# A nanobody interface with ribosomal protein bL21

The target is the bacterial large ribosomal subunit protein bL21.

Target sequence: MLSENFAVIRVKGKQYKVAKGDIIFIDKTEEKKIEPEVLLLAKDNKIEVGNPLLPKSKVSVKILEEIVKGEKIHILKYKAKSRYRKKIGFRPLYTKLQIENIA

Starting nanobody, numbered sequentially along the chain: QVQLVESGGGMVQPGGSLRLSCAASGFTSGFSLMSWVRRAPGKGPEWVSTINLDNGITYYADSVKGRFTISRDNAKNTLYLQMNSLKPEDTALYYCARFLFNYITGEARWYWGQGTQVTVSS

Computed backbone of the complex, before any changes:
Amino acid sequence: MLSENFAVIRVKGKQYKVAKGDIIFIDKTEEKKIEPEVLLLAKDNKIEVGNPLLPKSKVSVKILEEIVKGEKIHILKYKAKSRYRKKIGFRPLYTKLQIENIA
Amino acid sequence: QVQLVESGGGMVQPGGSLRLSCAASGFTSGFSLMSWVRRAPGKGPEWVSTINLDNGITYYADSVKGRFTISRDNAKNTLYLQMNSLKPEDTALYYCARFLFNYITGEARWYWGQGTQVTVSS
């Protein structure tokens, strides 16, 4: 009854705990092929722990949307040689991925 | 500050038992696994056992199944390894390790203790 199938992957310096079919958002990228690094794999009632990576394990992903805008956030900017502050708004950009397979 | 401190190692005769402890402190909330890994003389690291702290599911290497039991005491933040029917092949430095995924930072890391020696000999 209690079983689990998941991986911990690293993509562009950030780590994600994922299962097949999951949606994740990574920092926007122009790369057309994304190959996540696998740090840990739990599958078929077994667990493999990388040191630090599992180079023979594969997690495949599909790019669903190359550019997704996040919620607007505000950043304070300072001008040189003064205490003047300027608040500006921007929206961070992401790439939307779906986890296809965990081998 | 993250700390893992192992204890409970020692010398025992074949067929004997030991219980290892690993006291954990400084960890934040998040996904967490805890593991025992051992390093025998002249060999590389060998994974022994893992427990998923979120759901309690346990995993064992084939070489220790039926003899070793991993468990935890959440109130004391302590991981245990009960080792029964010890064999000379179990002689090693035993490390406690914790994998932590920090949902705020996106960081995932293994943290390691310094190890506790187990020696099984006549």

Every structure described here, like every gain or loss in binding, is a computational estimate rather than a measurement.

## CDR3 and its CDR1 neighbor

According to the structural model, the binder mutations F99M and A108R together decrease binding relative to the starting design. They replace a ring with a flexible chain and add a positive charge to CDR3. Neither design docks reliably, so contacts cannot explain the difference. The start remains the template, the best design so far, on which each new mutant is built.

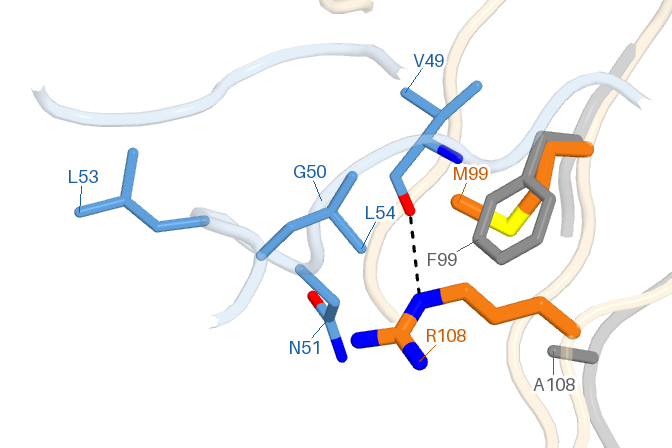
F99M and A108R near target V49, G50, N51, L53 and L54, with the old binder laid onto the new pose (old side chains gray, new orange, target residues blue). Each close-up shows one of several predicted models, with close polar atoms joined by dashes; the discussion ignores those that don't recur across predictions.

The F101L/E107H mutant is predicted to perform far better than the template. A defined binding mode appears, in which binder L101 rests against target strand residues Q15, Y16 and K17, while H107 only grazes target G13 and Q15. The leucine may fit better, or losing the acid may help; the pair does not separate these effects. This mutant becomes the template.

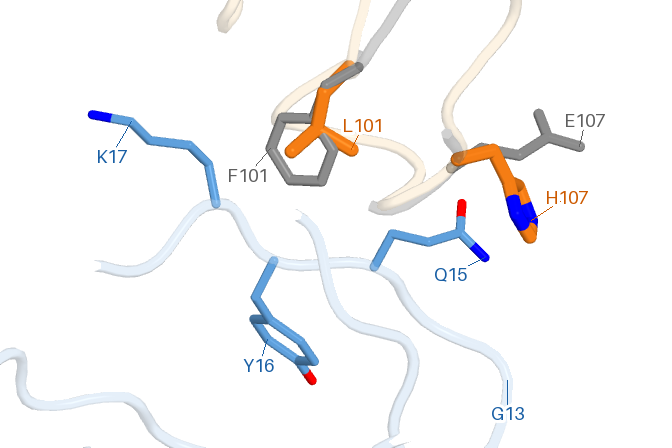
F101L and E107H beside target G13, Q15, Y16 and K17.

F31D, in CDR1, is classified by the model as strongly affinity-reducing. The template's F31 lies against target F6 and K17, whereas the mutant has no dependable placement. A short, charged aspartate is probably a poor partner for the target's aromatic ring, even with a lysine nearby.

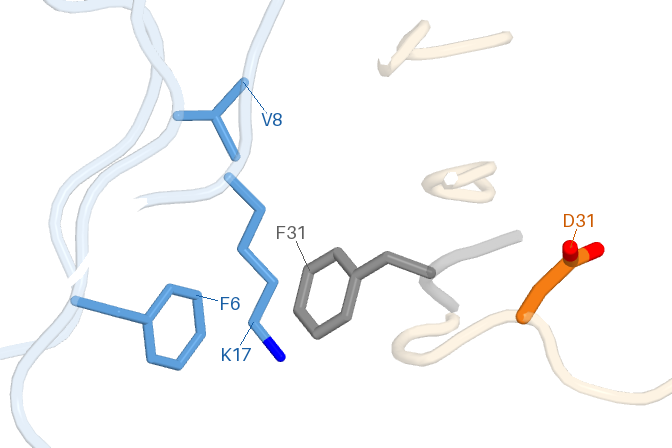
F31D with target F6, V8 and K17.

Against the template, F99L likely loses on predicted binding, and by a wide margin. Binder F99 covers target V8, and with leucine the docking becomes uncertain. Both side chains are hydrophobic, which suggests that the ring's size or flat shape matters.

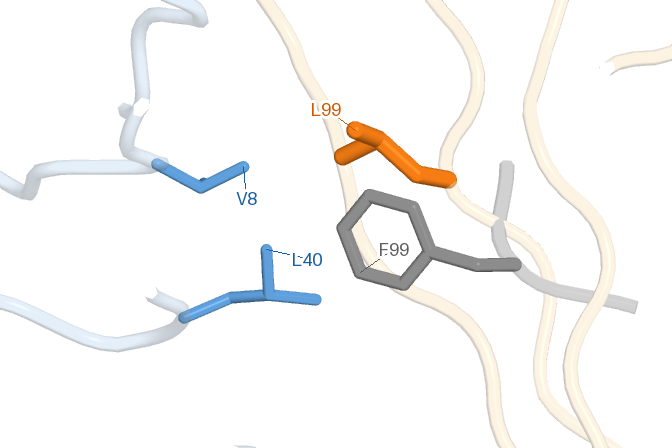
F99L with target V8 and L40.

## CDR2 and the target's I47 and V49

I57W, within CDR2, strongly disfavors modelled binding. Isoleucine spans target loop residues L2, S3 and E4, but tryptophan keeps only the first two. Binder Y59 also shifts its hydrogen bond from the side chain of target E4 to its backbone. The bulky ring may disturb the arrangement around this glutamate.

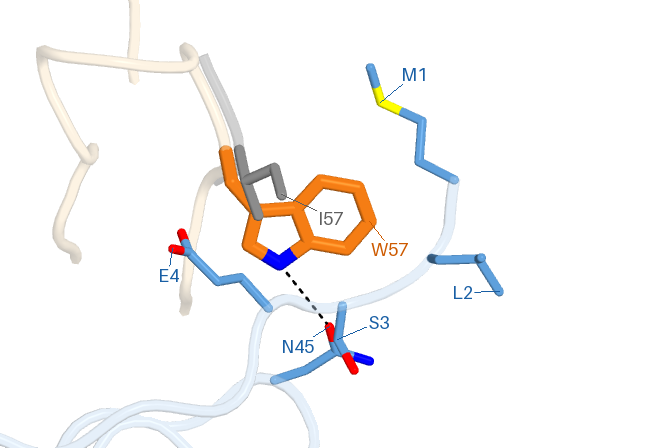
I57W with target M1, L2, S3, E4 and N45.

With T58I, the binder's predicted hold on the target loosens. Threonine merely brushes target M1, and isoleucine makes no lasting contact. So marginal an interaction does little to explain the decline.

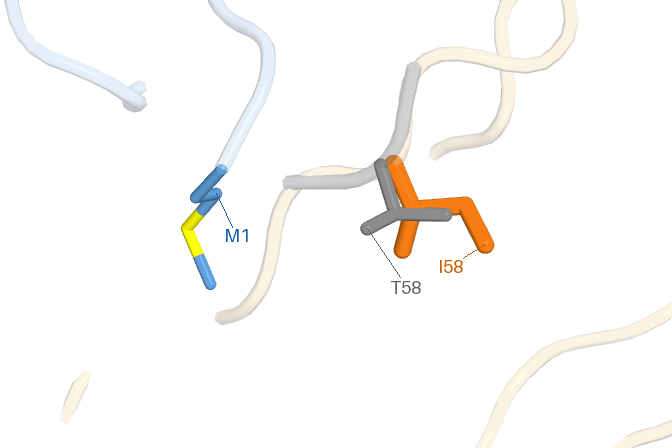
T58I near target M1.

The model indicates that W110G greatly decreases binding. In the template, this CDR3 tryptophan leans on target V49, and without it no reliable complex emerges. Glycine removes a broad nonpolar surface and frees the backbone, either of which could be costly.

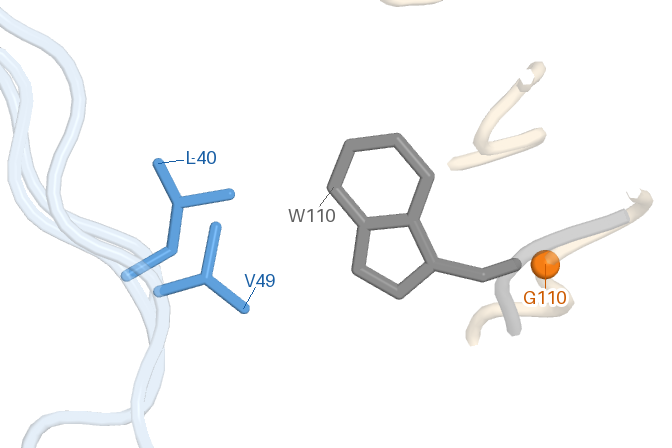
W110G near target L40 and V49, with the mutant laid onto the template's pose.

The T50G/T58I mutant performs far worse than the template in the prediction. Binder T50 gives up its packing against target I47, and position 58 again loses its light touch on target M1. Binder L33 trades target F6 and L40 for I47, while binder W110 picks up L40. Since T58I alone costs less, removing the side chain at 50 probably adds to the damage, perhaps by leaving a gap.

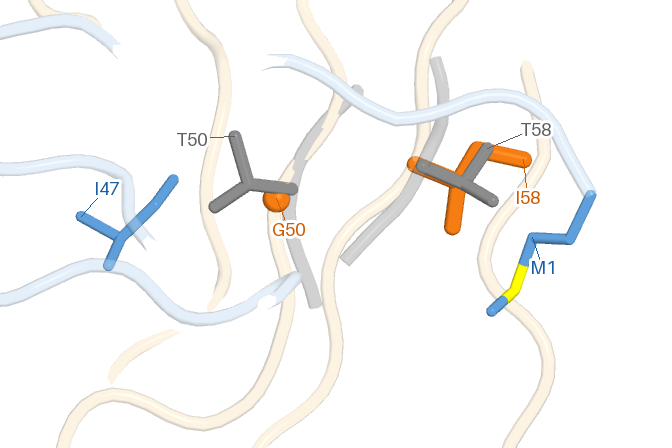
T50G and T58I with target M1 and I47.

## Around the target's F6 and E4

L33D/L101A falls in the strongly affinity-reducing class, as computed. Binder L33 ordinarily meets target F6 and L40, and L101 lies along target Q15 to K17. The mutant cannot be placed with confidence. Charge on a nonpolar patch and a shortened side chain against the strand are both plausible causes.

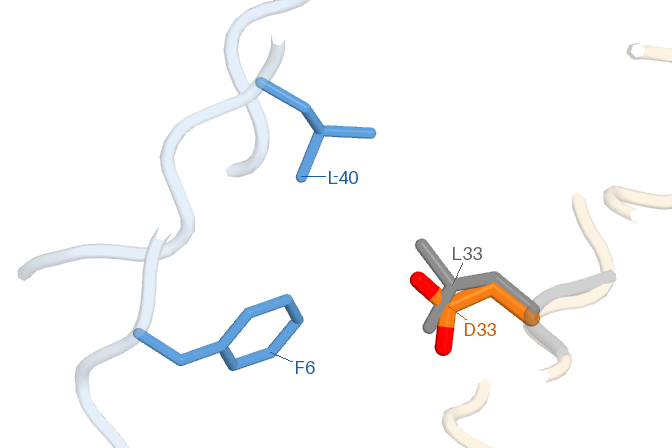
L33D near target F6 and L40, with the mutant laid onto the template's pose.

F31W with N55A is expected to lose heavily to the template on binding. In the template, F31 contacts target F6 and K17, and N55 hydrogen-bonds to target E4; the mutant has no clear binding mode. The larger ring may crowd its site, and alanine cannot supply the hydrogen bond, but their shares of the loss are unknown.

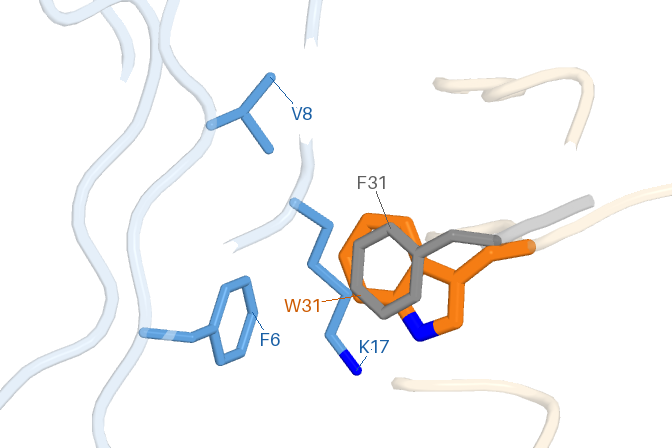
F31W with target F6, V8 and K17.

L33R and G106R together strongly disfavor predicted binding. The template packs L33 against target F6 and L40 and pairs the backbone of G106 with that of target Q15. With both arginines, the docking is unresolved. A charge at 33 again looks ill-suited to its nonpolar partners, although this mutant alone cannot assign the blame.

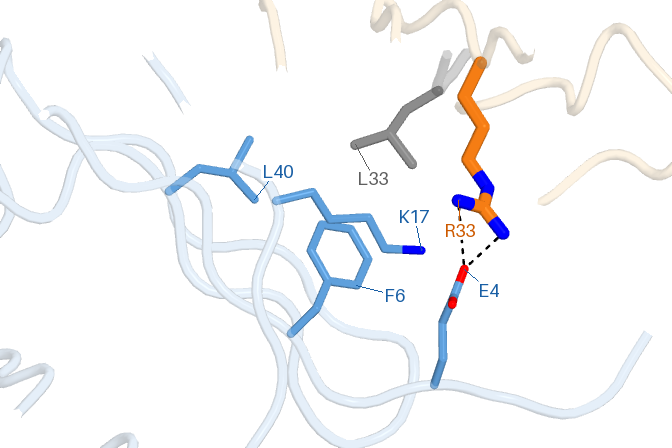
L33R with target E4, F6, K17 and L40.

With N55H, the modelled grip on the target weakens. Histidine preserves the hydrogen bond that asparagine makes to target E4, but binder Y59 loses its own bond to that residue. A new contact between binder W110 and target L40 apparently does not compensate. The whole network around the glutamate seems to matter more than any single bond.

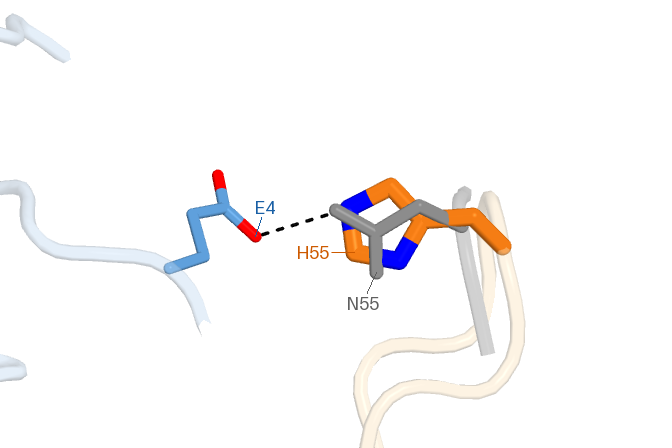
N55H with target E4.

According to the model, I57Y combined with W110Y decreases binding. Binder position 57 still touches target L2, S3 and E4, and position 110 still meets target V49. The contacts therefore leave the loss unexplained, and neither mutation can be singled out. The template remains F101L/E107H.

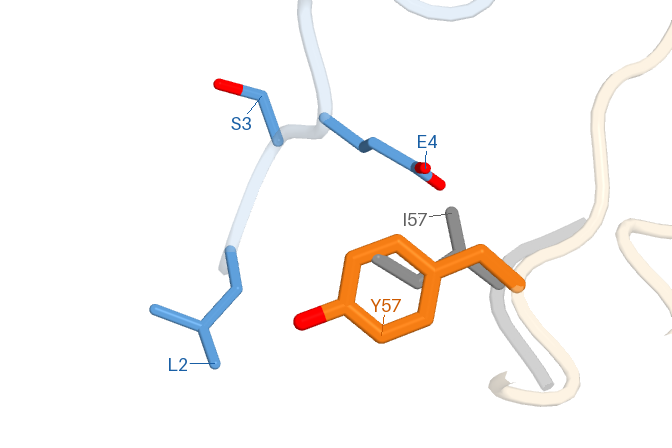
I57Y with target L2, S3 and E4.

## Along the target's strands

The G106R mutant is predicted to perform better than the template. The backbone hydrogen bond to target Q15 survives, and arginine adds packing against target K14 and Y16. Its long side chain probably helps by covering surface that glycine cannot reach. The result also points to L33R as the liability in the earlier pair. G106R joins the template.

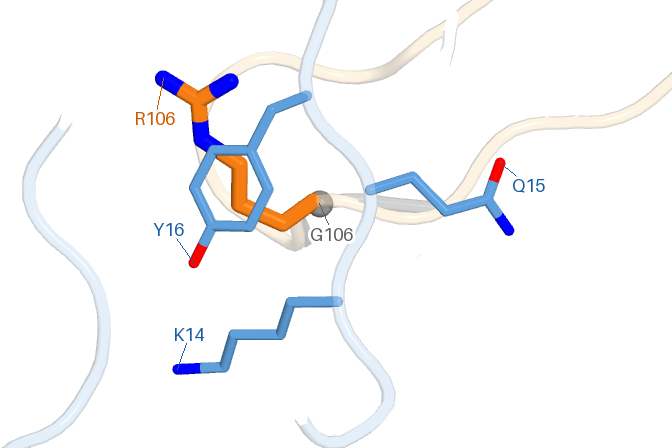
G106R with target K14, Q15 and Y16.

The prediction classes F31Y as strongly affinity-reducing. Tyrosine still sits against target F6 and K17, but binder Y59 loses its packing on target E4 and moves its hydrogen bond to that residue's backbone. Binder F99 also parts from target L40. The added hydroxyl may be hard to accommodate, nudging the rest of the interface out of position.

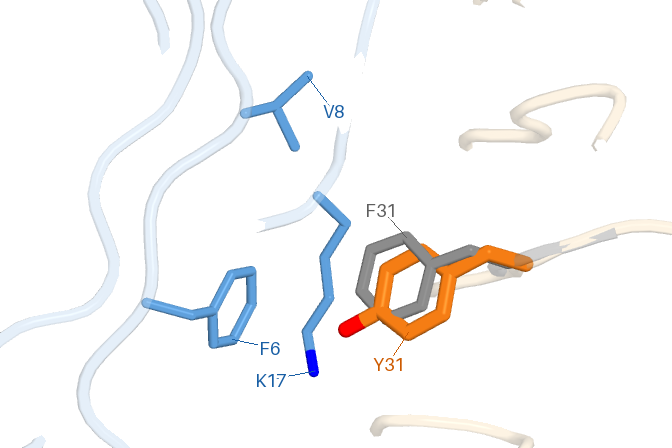
F31Y with target F6, V8 and K17.

Against the template, T50F likely wins on computed binding. Threonine reaches only target I47, whereas phenylalanine spans I47 and V49. Binder L33 gains contact with target I47, and the binder's framework residue W47 with target V49, although binder F99 loses target L40. Together with the glycine mutant, this suggests a hydrophobic space that rewards filling. T50F is carried forward.

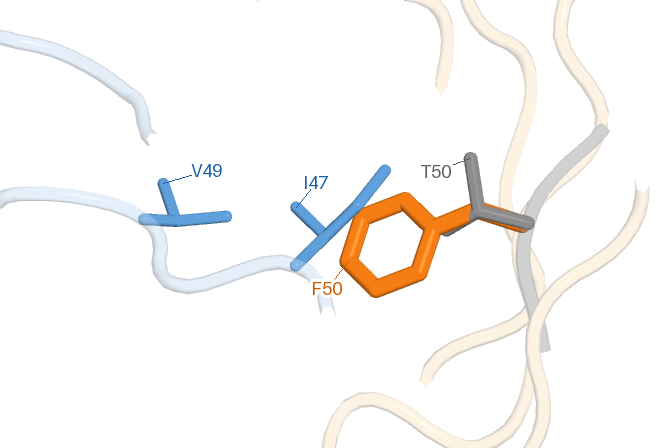
T50F with target I47 and V49.

F31R and N52Q together strongly disfavor binding in the model. In this template, F31 nestles against target F6, V8 and K17, and N52 hydrogen-bonds to target E4. The mutant finds no convincing placement. Arginine brings positive charge to a largely nonpolar site beside a lysine, and the longer glutamine may misplace its amide; either could be responsible.

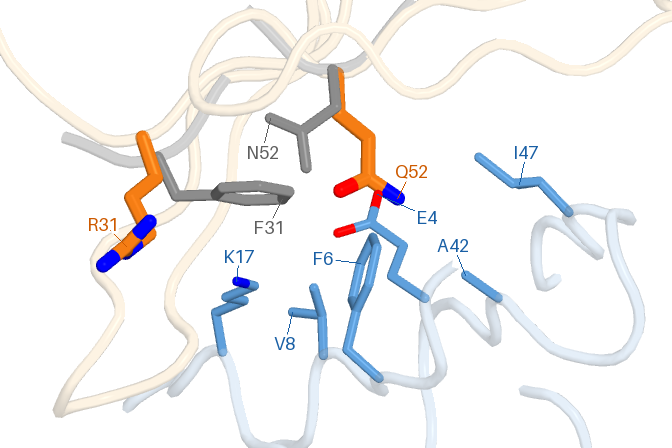
F31R and N52Q near target E4, F6, V8, K17, A42 and I47, with the mutant laid onto the template's pose.

## The whole interface

The best design of the series carries T50F, F101L, G106R and E107H. It ranks far above the start in predicted binding, and its interface is modelled with confidence.

Final sequence: QVQLVESGGGMVQPGGSLRLSCAASGFTSGFSLMSWVRRAPGKGPEWVSFINLDNGITYYADSVKGRFTISRDNAKNTLYLQMNSLKPEDTALYYCARFLLNYITRHARWYWGQGTQVTVSS

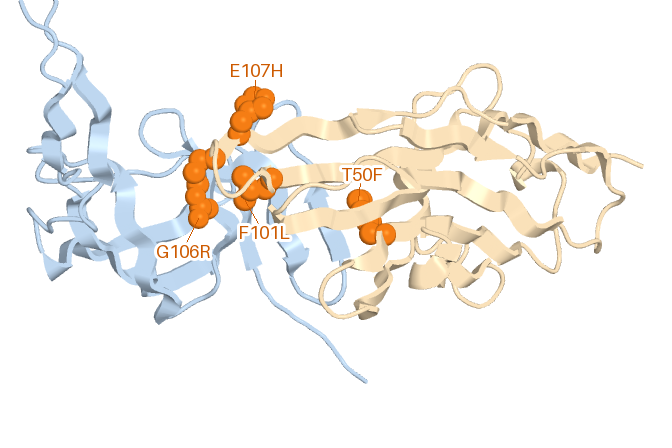
The final complex, with the target pale blue, the binder pale orange and the side chains that differ from the start as orange spheres.

The predictions favor a hydrophobic center over target F6, V8, L40, I47 and V49. On the binder, this means phenylalanine at 31, 50 and 99, leucine at 33, and tryptophan at 47 and 110. Position 31 is particularly selective, since even tyrosine fares badly.

At the target's N-terminal loop, they favor hydrogen-bond donors around E4, supplied by binder N52, N55 and Y59, with an aliphatic isoleucine at 57 and threonine retained at 58. Y59 also rests on target A42 and N45 to I47. Along target K14 to K17, the preferred CDR3 offers leucine at 101 and a long arginine at 106, while the backbones of R106 and A108 hydrogen-bond to target Q15.

The predictions argue against charge at binder positions 31 and 33, stripping the side chains from 50 or 110, aromatic bulk at 57, and changes that disturb the bonds to target E4, though several of these cautions rest on paired mutations.